Target sequence, from the Araneus ventricosus protein annotated as endothelial zinc finger protein induced by tumor necrosis factor alpha: MHTKEKPYACDICSKAFAQRSNMERHLRTHTKEKPYACDICSKAFSQRNSMEKHLRTHTKEKPYVCDICSKAFSQRHHIMTHLRTHTKEKPYECDICSKAFTQRSNMERHLRTHTKEKPYACDI

Starting sequence, an 88-residue minibinder: SFMEDAIDFVVEEVETYQQRVLIMRYALRQMIREEGTLSRRQFERLMRDFMRDLRRVIRRARSKRALRRGLQRLQRKYLRRIRRLLAQ

The site spans neighboring zinc fingers. The target offers a nonpolar patch around Ile79, Met80 and Leu83, flanked by Arg76 and Arg84, and an acidic region with Asp67, Glu93 and Asp95. The binder's first two helices cover the patch, while its second and third bring arginines to the acidic region.

All structures and binding changes here come from computation, not from laboratory measurement. Each design is compared with the parent sequence, meaning the best one so far.

## Design 1: R48L

What happens to predicted binding if we go with R48L?

Result: It is roughly unchanged. On the binder's third helix, leucine rests against target Ile96 just as arginine does, which suggests this contact needs no charge. The parent sequence stays.

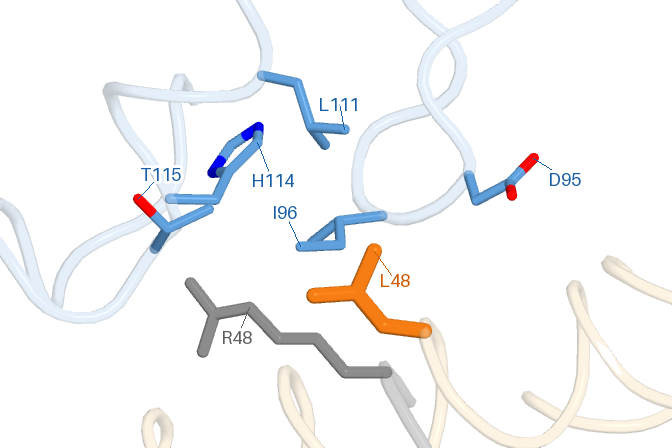
R48L near target Ile96 and Leu111, with the old side chain in gray, the new one in orange and target residues in blue. Only one of the repeated predictions is pictured each time, with dashes for its possible hydrogen bonds; the text counts only contacts that most of the models share.

## Design 2: Q18A+V21L

Is Q18A+V21L a gain, a loss or neutral for binding?

Result: Neutral, as modelled. Both swaps are on the binder's second helix. Ala18 keeps glutamine's contact with target Thr87, and position 21 has no consistent partner before or after. The binder shifts, bringing its Arg40 to target His30, but neither swap is kept.

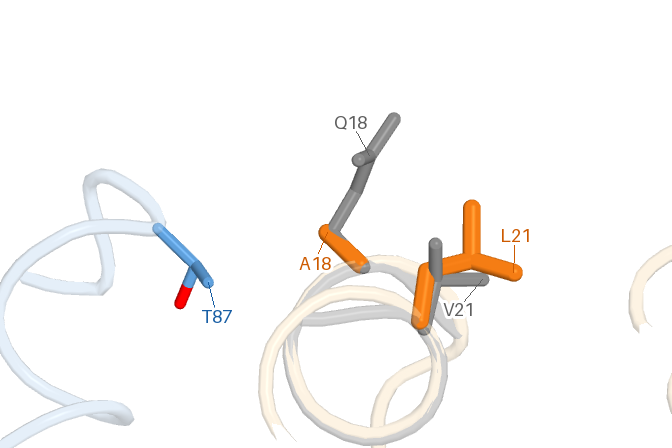
Q18A+V21L near target Thr87, with the old binder overlaid on the new pose.

## Design 3: E13S

Is E13S a poorer binder than the parent sequence?

Result: No, it is predicted to be equivalent. Glu13, on the binder's first helix, only grazes target His77 and Arg84, and serine still grazes Arg84. The negative charge seems to contribute little, and the parent is unchanged.

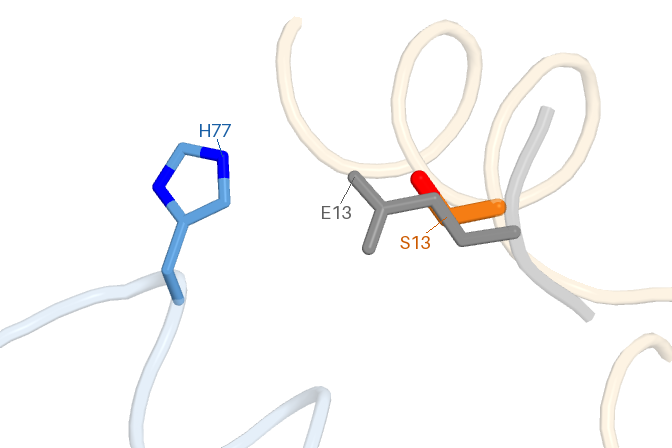
E13S beside target His77.

## Design 4: Y26F+Q30L

What is the expected effect of Y26F+Q30L?

Result: It is expected to diminish binding. On the binder's second helix, Tyr26 lies against target Val65, Ile79 and Leu83 and hydrogen bonds to the Val65 backbone, while Gln30 brushes target Tyr64. The variant cannot be placed reliably and is dropped. Losing the tyrosine hydroxyl is a plausible cause, though Q30L may contribute.

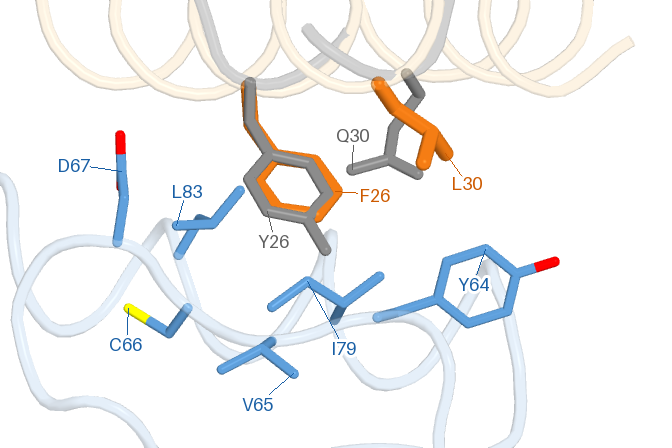
Y26F+Q30L with target Tyr64, Val65, Ile79 and Leu83.

## Design 5: Q19D+R25K

Does binding get worse or better with Q19D+R25K?

Result: Better, the prediction says. On the binder's second helix, Gln19 hydrogen bonds to target Arg84, whereas aspartate forms a salt bridge with it and a hydrogen bond to target Thr87. Binder Lys25 gives up arginine's salt bridge to target Glu93, but bonds to the backbone of Cys97 as well as Cys94.

Either the new charge pair or lysine's fit against this loop could explain the gain. Both swaps enter the parent sequence.

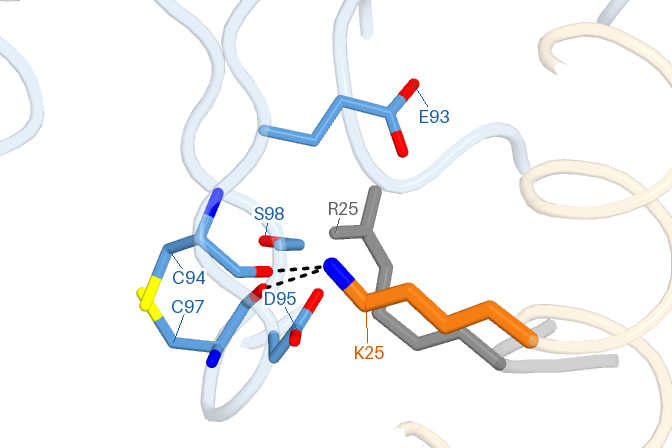
R25K beside target Glu93, Cys94, Asp95 and Cys97.

## Design 6: Q18F+R48L

What happens to binding with Q18F+R48L?

Result: It is predicted to improve. Where binder Gln18 meets only target Thr87, phenylalanine also reaches Pro91 and Tyr92, whose rings are good partners for an aromatic side chain. Binder Leu48 touches target Leu111 as well as Ile96, and binder Lys25 gains a salt bridge to target Glu93.

R48L alone is neutral in an earlier parent, so Phe18 is the likelier contributor. Both swaps are carried forward.

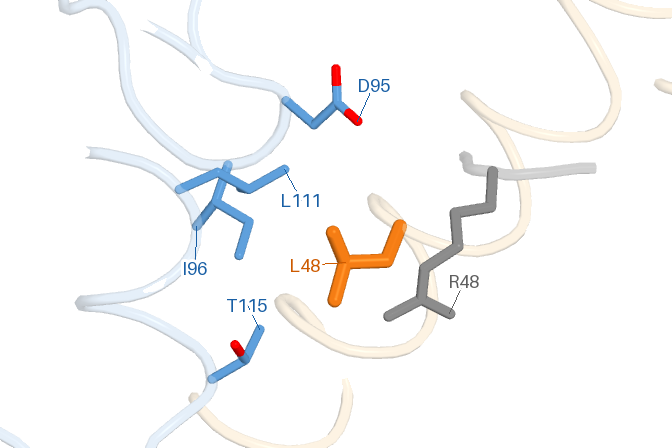
R48L with target Asp95, Ile96, Leu111 and Thr115.

## Design 7: L22A

Should we label L22A a gain, a loss or neutral?

Result: A predicted gain. Leu22, on the binder's second helix, presses against target Ile68, Leu83, Thr87 and Glu93. Alanine hardly reaches the target, and some other packing disappears too, so the contacts alone do not explain the gain. Perhaps a small side chain lets the helix settle more comfortably. Ala22 joins the parent sequence.

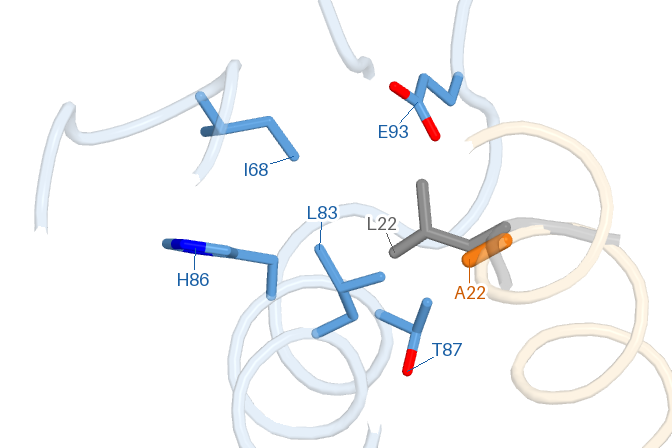
L22A facing target Ile68, Leu83, Thr87 and Glu93.

## Design 8: L28M

Does L28M make a poorer binder than its parent?

Result: No, an equivalent one by computation. Neither side chain at this second-helix position holds a lasting contact with the target. Binder Lys25 loses some packing at no apparent cost, and the parent keeps Leu28.

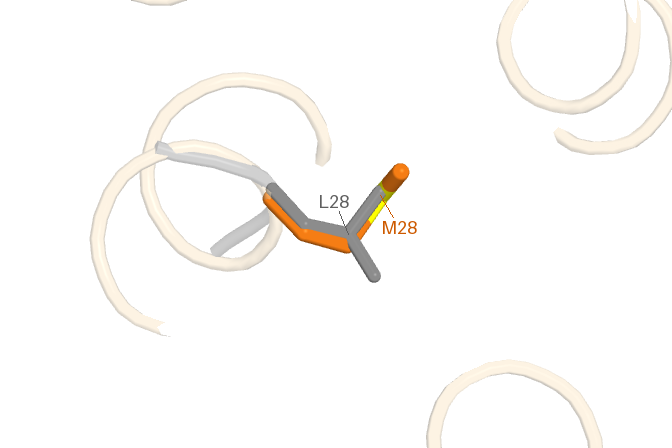
L28M, with no target residue close enough to draw.

## Design 9: F18Q

In short, what should we expect from F18Q?

Result: Binding is expected to weaken. Restoring glutamine trades the ring's packing against target Pro91 and Tyr92 for glancing contact with Thr87 and Pro91. This reversal isolates the value of binder Phe18, which stays.

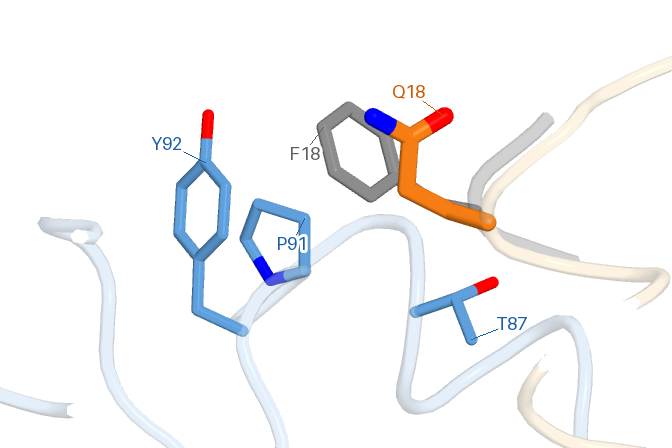
F18Q beside target Thr87, Pro91 and Tyr92.

## Design 10: A22V+K25R

Is binding worse or better with A22V+K25R?

Result: Far worse, as predicted. Binder Val22 makes firmer contact than alanine with target Leu83 and Thr87. Binder Arg25 adds a salt bridge to target Asp67 and backbone bonds to Asp95 and Ile96, but loses the bond to Cys97.

Extra contacts need not mean a better fit. The larger side chains may crowd the interface, though their effects cannot be separated here. Neither is kept.

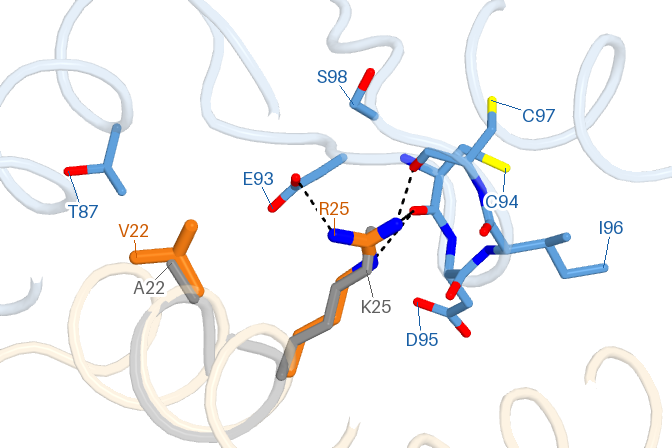
A22V+K25R with target Thr87 and the stretch from Glu93 to Ser98.

## Design 11: F2A+Y26E

What happens if we go with F2A+Y26E?

Result: Predicted binding gets much weaker. In the parent, first-helix Phe2 nestles among target Tyr64, Arg76, Ile79 and Met80, and binder Tyr26 covers the adjoining nonpolar surface. The variant has no dependable bound position. Removing both rings and bringing a charge to that surface probably undermines the core of the interface. The parent stands.

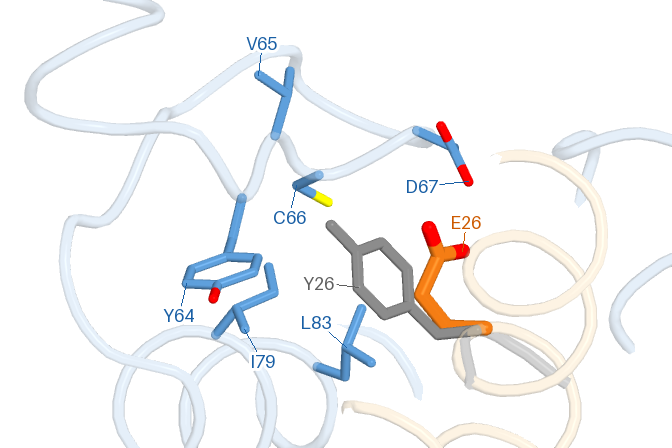
Y26E overlaid on the earlier design's pose, near target Val65, Asp67, Ile79 and Leu83.

## Design 12: E13I

Gain, loss or neutral: which is E13I?

Result: A large predicted loss. Binder Glu13 only skims target Arg84, yet the isoleucine variant cannot be placed with confidence. The contacts do not explain this. Since serine is tolerated in an earlier parent, isoleucine's branched, nonpolar bulk is a likelier cause than the lost charge. Glu13 stays.

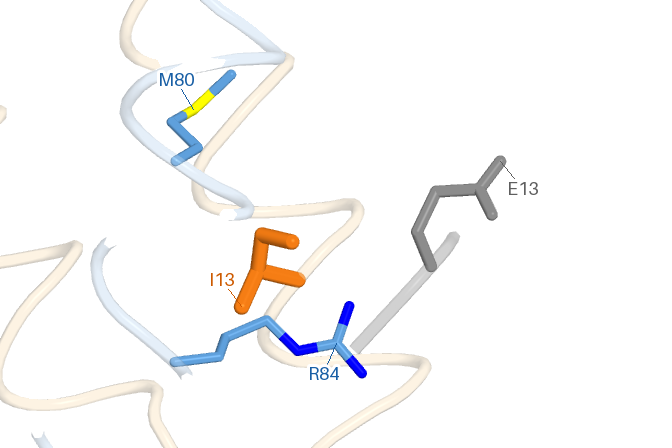
E13I overlaid on the earlier design's pose, near target Met80 and Arg84.

## Design 13: R40G+L48A

Is R40G+L48A a poorer binder than the parent sequence?

Result: Yes, it is modelled as poorer. On the binder's third helix, alanine is too short to keep Leu48's contacts with target Ile96 and Leu111. Binder position 40 has no consistent partner either way, but glycine could loosen the helix, so both swaps may matter. Both are discarded.

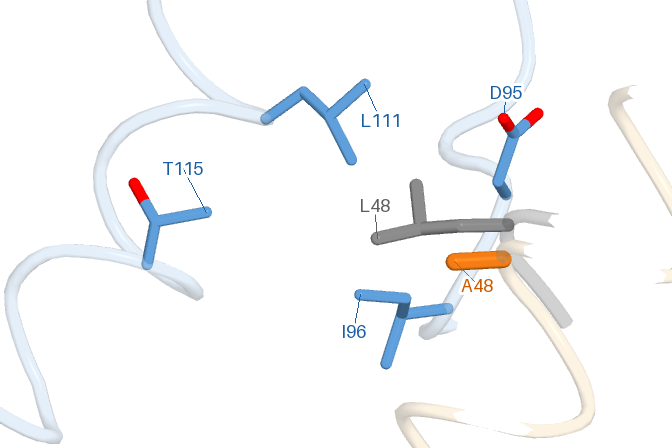
L48A opposite target Ile96 and Leu111.

## Design 14: M51P

What effect is M51P expected to have?

Result: It is expected to diminish binding sharply. Proline still touches target Asp95, as methionine does, but the binder shifts and its Lys25 loses the backbone bonds to target Cys94 and Cys97. Proline cannot donate a helical hydrogen bond, so it probably distorts the third helix. The parent keeps Met51.

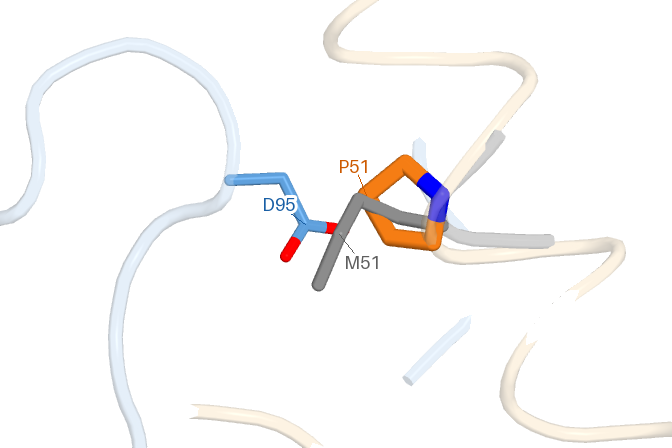
M51P near target Asp95, with the old binder overlaid on the new pose.

## Design 15: F9L+M47L

Does F9L+M47L make binding worse or better?

Result: Worse, according to the prediction. On the binder's first helix, Leu9 retains phenylalanine's contact with target Met80. On the third, Leu47 settles against target Ile96, where methionine only brushes Asp95 and Ile96. These contacts offer no clear reason for the loss, and the parent is retained.

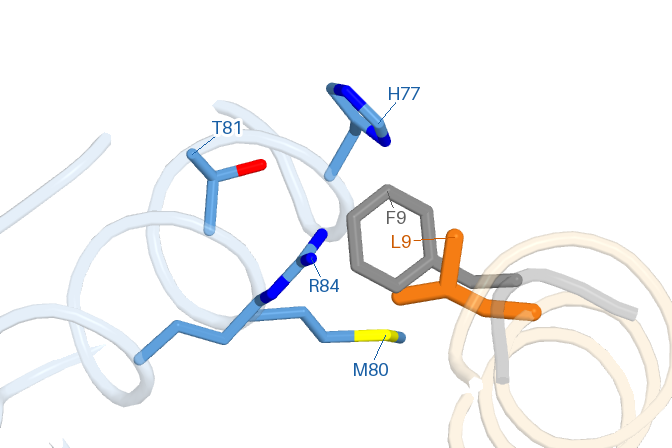
F9L near target His77, Met80, Thr81 and Arg84.

## Design 16: F9I+R55L

What happens to binding if we choose F9I+R55L?

Result: It is predicted to get much weaker. Binder Ile9 keeps the contact with target Met80 and adds His77. On the third helix, leucine cannot replace Arg55's salt bridge to target Asp95, and binder Leu48 loses touch with target Leu111. The missing charge pair is a plausible cause, and the design is dropped.

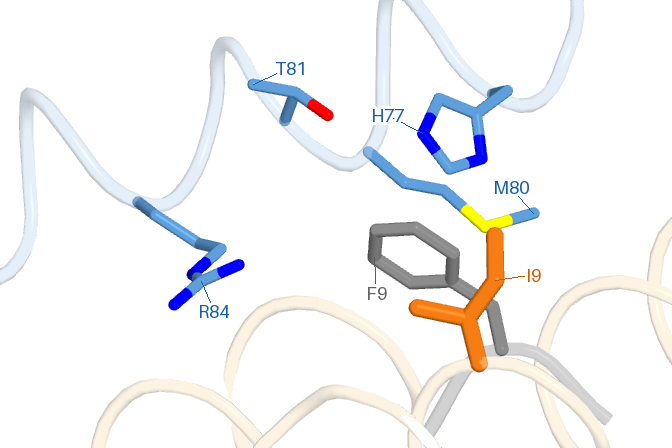
F9I with target His77, Met80, Thr81 and Arg84.

## Design 17: F9I

Is F9I alone a gain, a loss or neutral?

Result: Neutral, as computed. Binder Ile9 again meets target His77 as well as Met80. Because this swap is tolerated alone, the previous design's large loss points to R55L, or to the combination. The parent keeps Phe9.

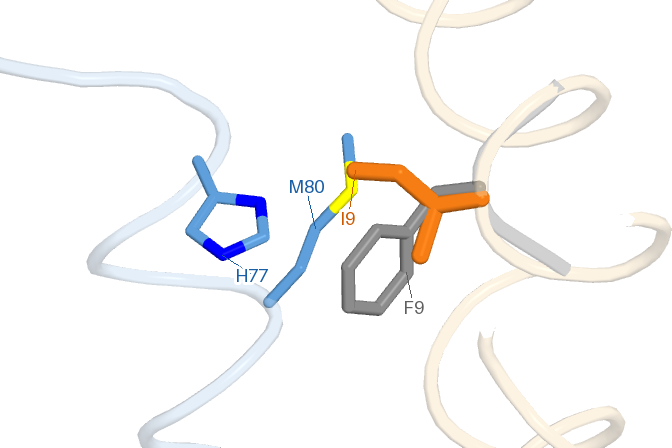
F9I near target His77 and Met80, with the old binder overlaid on the new pose.

## Design 18: F18E+D19E

Does F18E+D19E bind more poorly than the parent sequence?

Result: Yes, it is predicted to. Binder Glu18 loses the ring's contacts with target Pro91 and Tyr92 and only grazes Thr87. Binder Glu19 keeps the salt bridge to target Arg84 but lacks aspartate's hydrogen bond to Thr87. The loss echoes F18Q, so it says little about glutamate at 19 alone. Neither swap is kept.

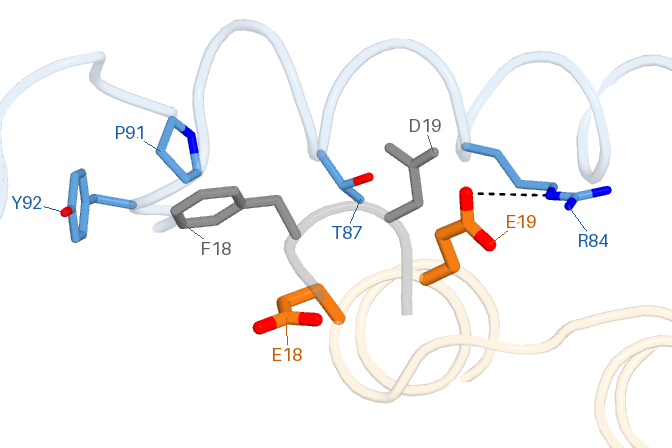
F18E+D19E with target Arg84, Thr87, Pro91 and Tyr92.

## What this target wants

The best design carries Q18F+Q19D+L22A+R25K+R48L. It is predicted to bind far better than the start, with a confidently modelled interface.

Final sequence: SFMEDAIDFVVEEVETYFDRVAIMKYALRQMIREEGTLSRRQFERLMLDFMRDLRRVIRRARSKRALRRGLQRLQRKYLRRIRRLLAQ

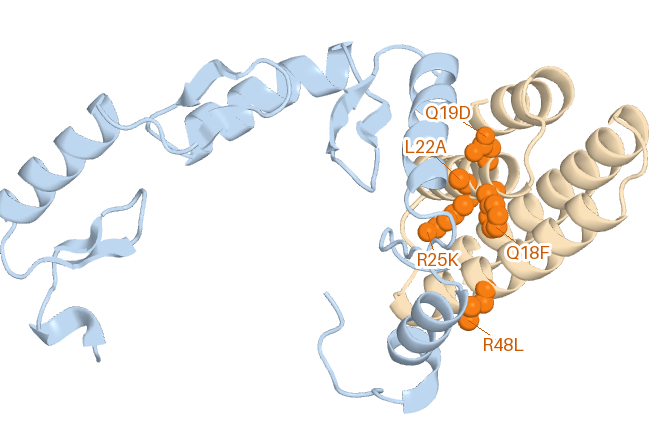
The final complex, with the target in pale blue, the binder in pale orange and side chains that differ from the start as orange spheres.

The predictions favor aromatic rings on the target's nonpolar surfaces. The clearest case is binder Phe18 against target Pro91 and Tyr92. Binder Phe2 and Tyr26 cover the patch around target Ile79 and look worth keeping, though they are changed only in paired swaps. Binder Leu48 suits target Ile96 and Leu111, and position 9 accepts phenylalanine or isoleucine against target Met80.

Around that packing, the predictions favor complementary charges: binder Asp5 and Asp19 for target Arg76 and Arg84, binder Arg29 and Arg33 for target Asp67, and binder Arg55 for target Asp95. Binder Lys25 pairs with target Glu93 and bonds to the backbone of the same loop.

Finally, they favor a small side chain at binder position 22, even at the cost of contacts. They argue against isoleucine at 13, proline at 51, stripping the interface of its aromatic rings and, most likely, removing the positive charge at 55.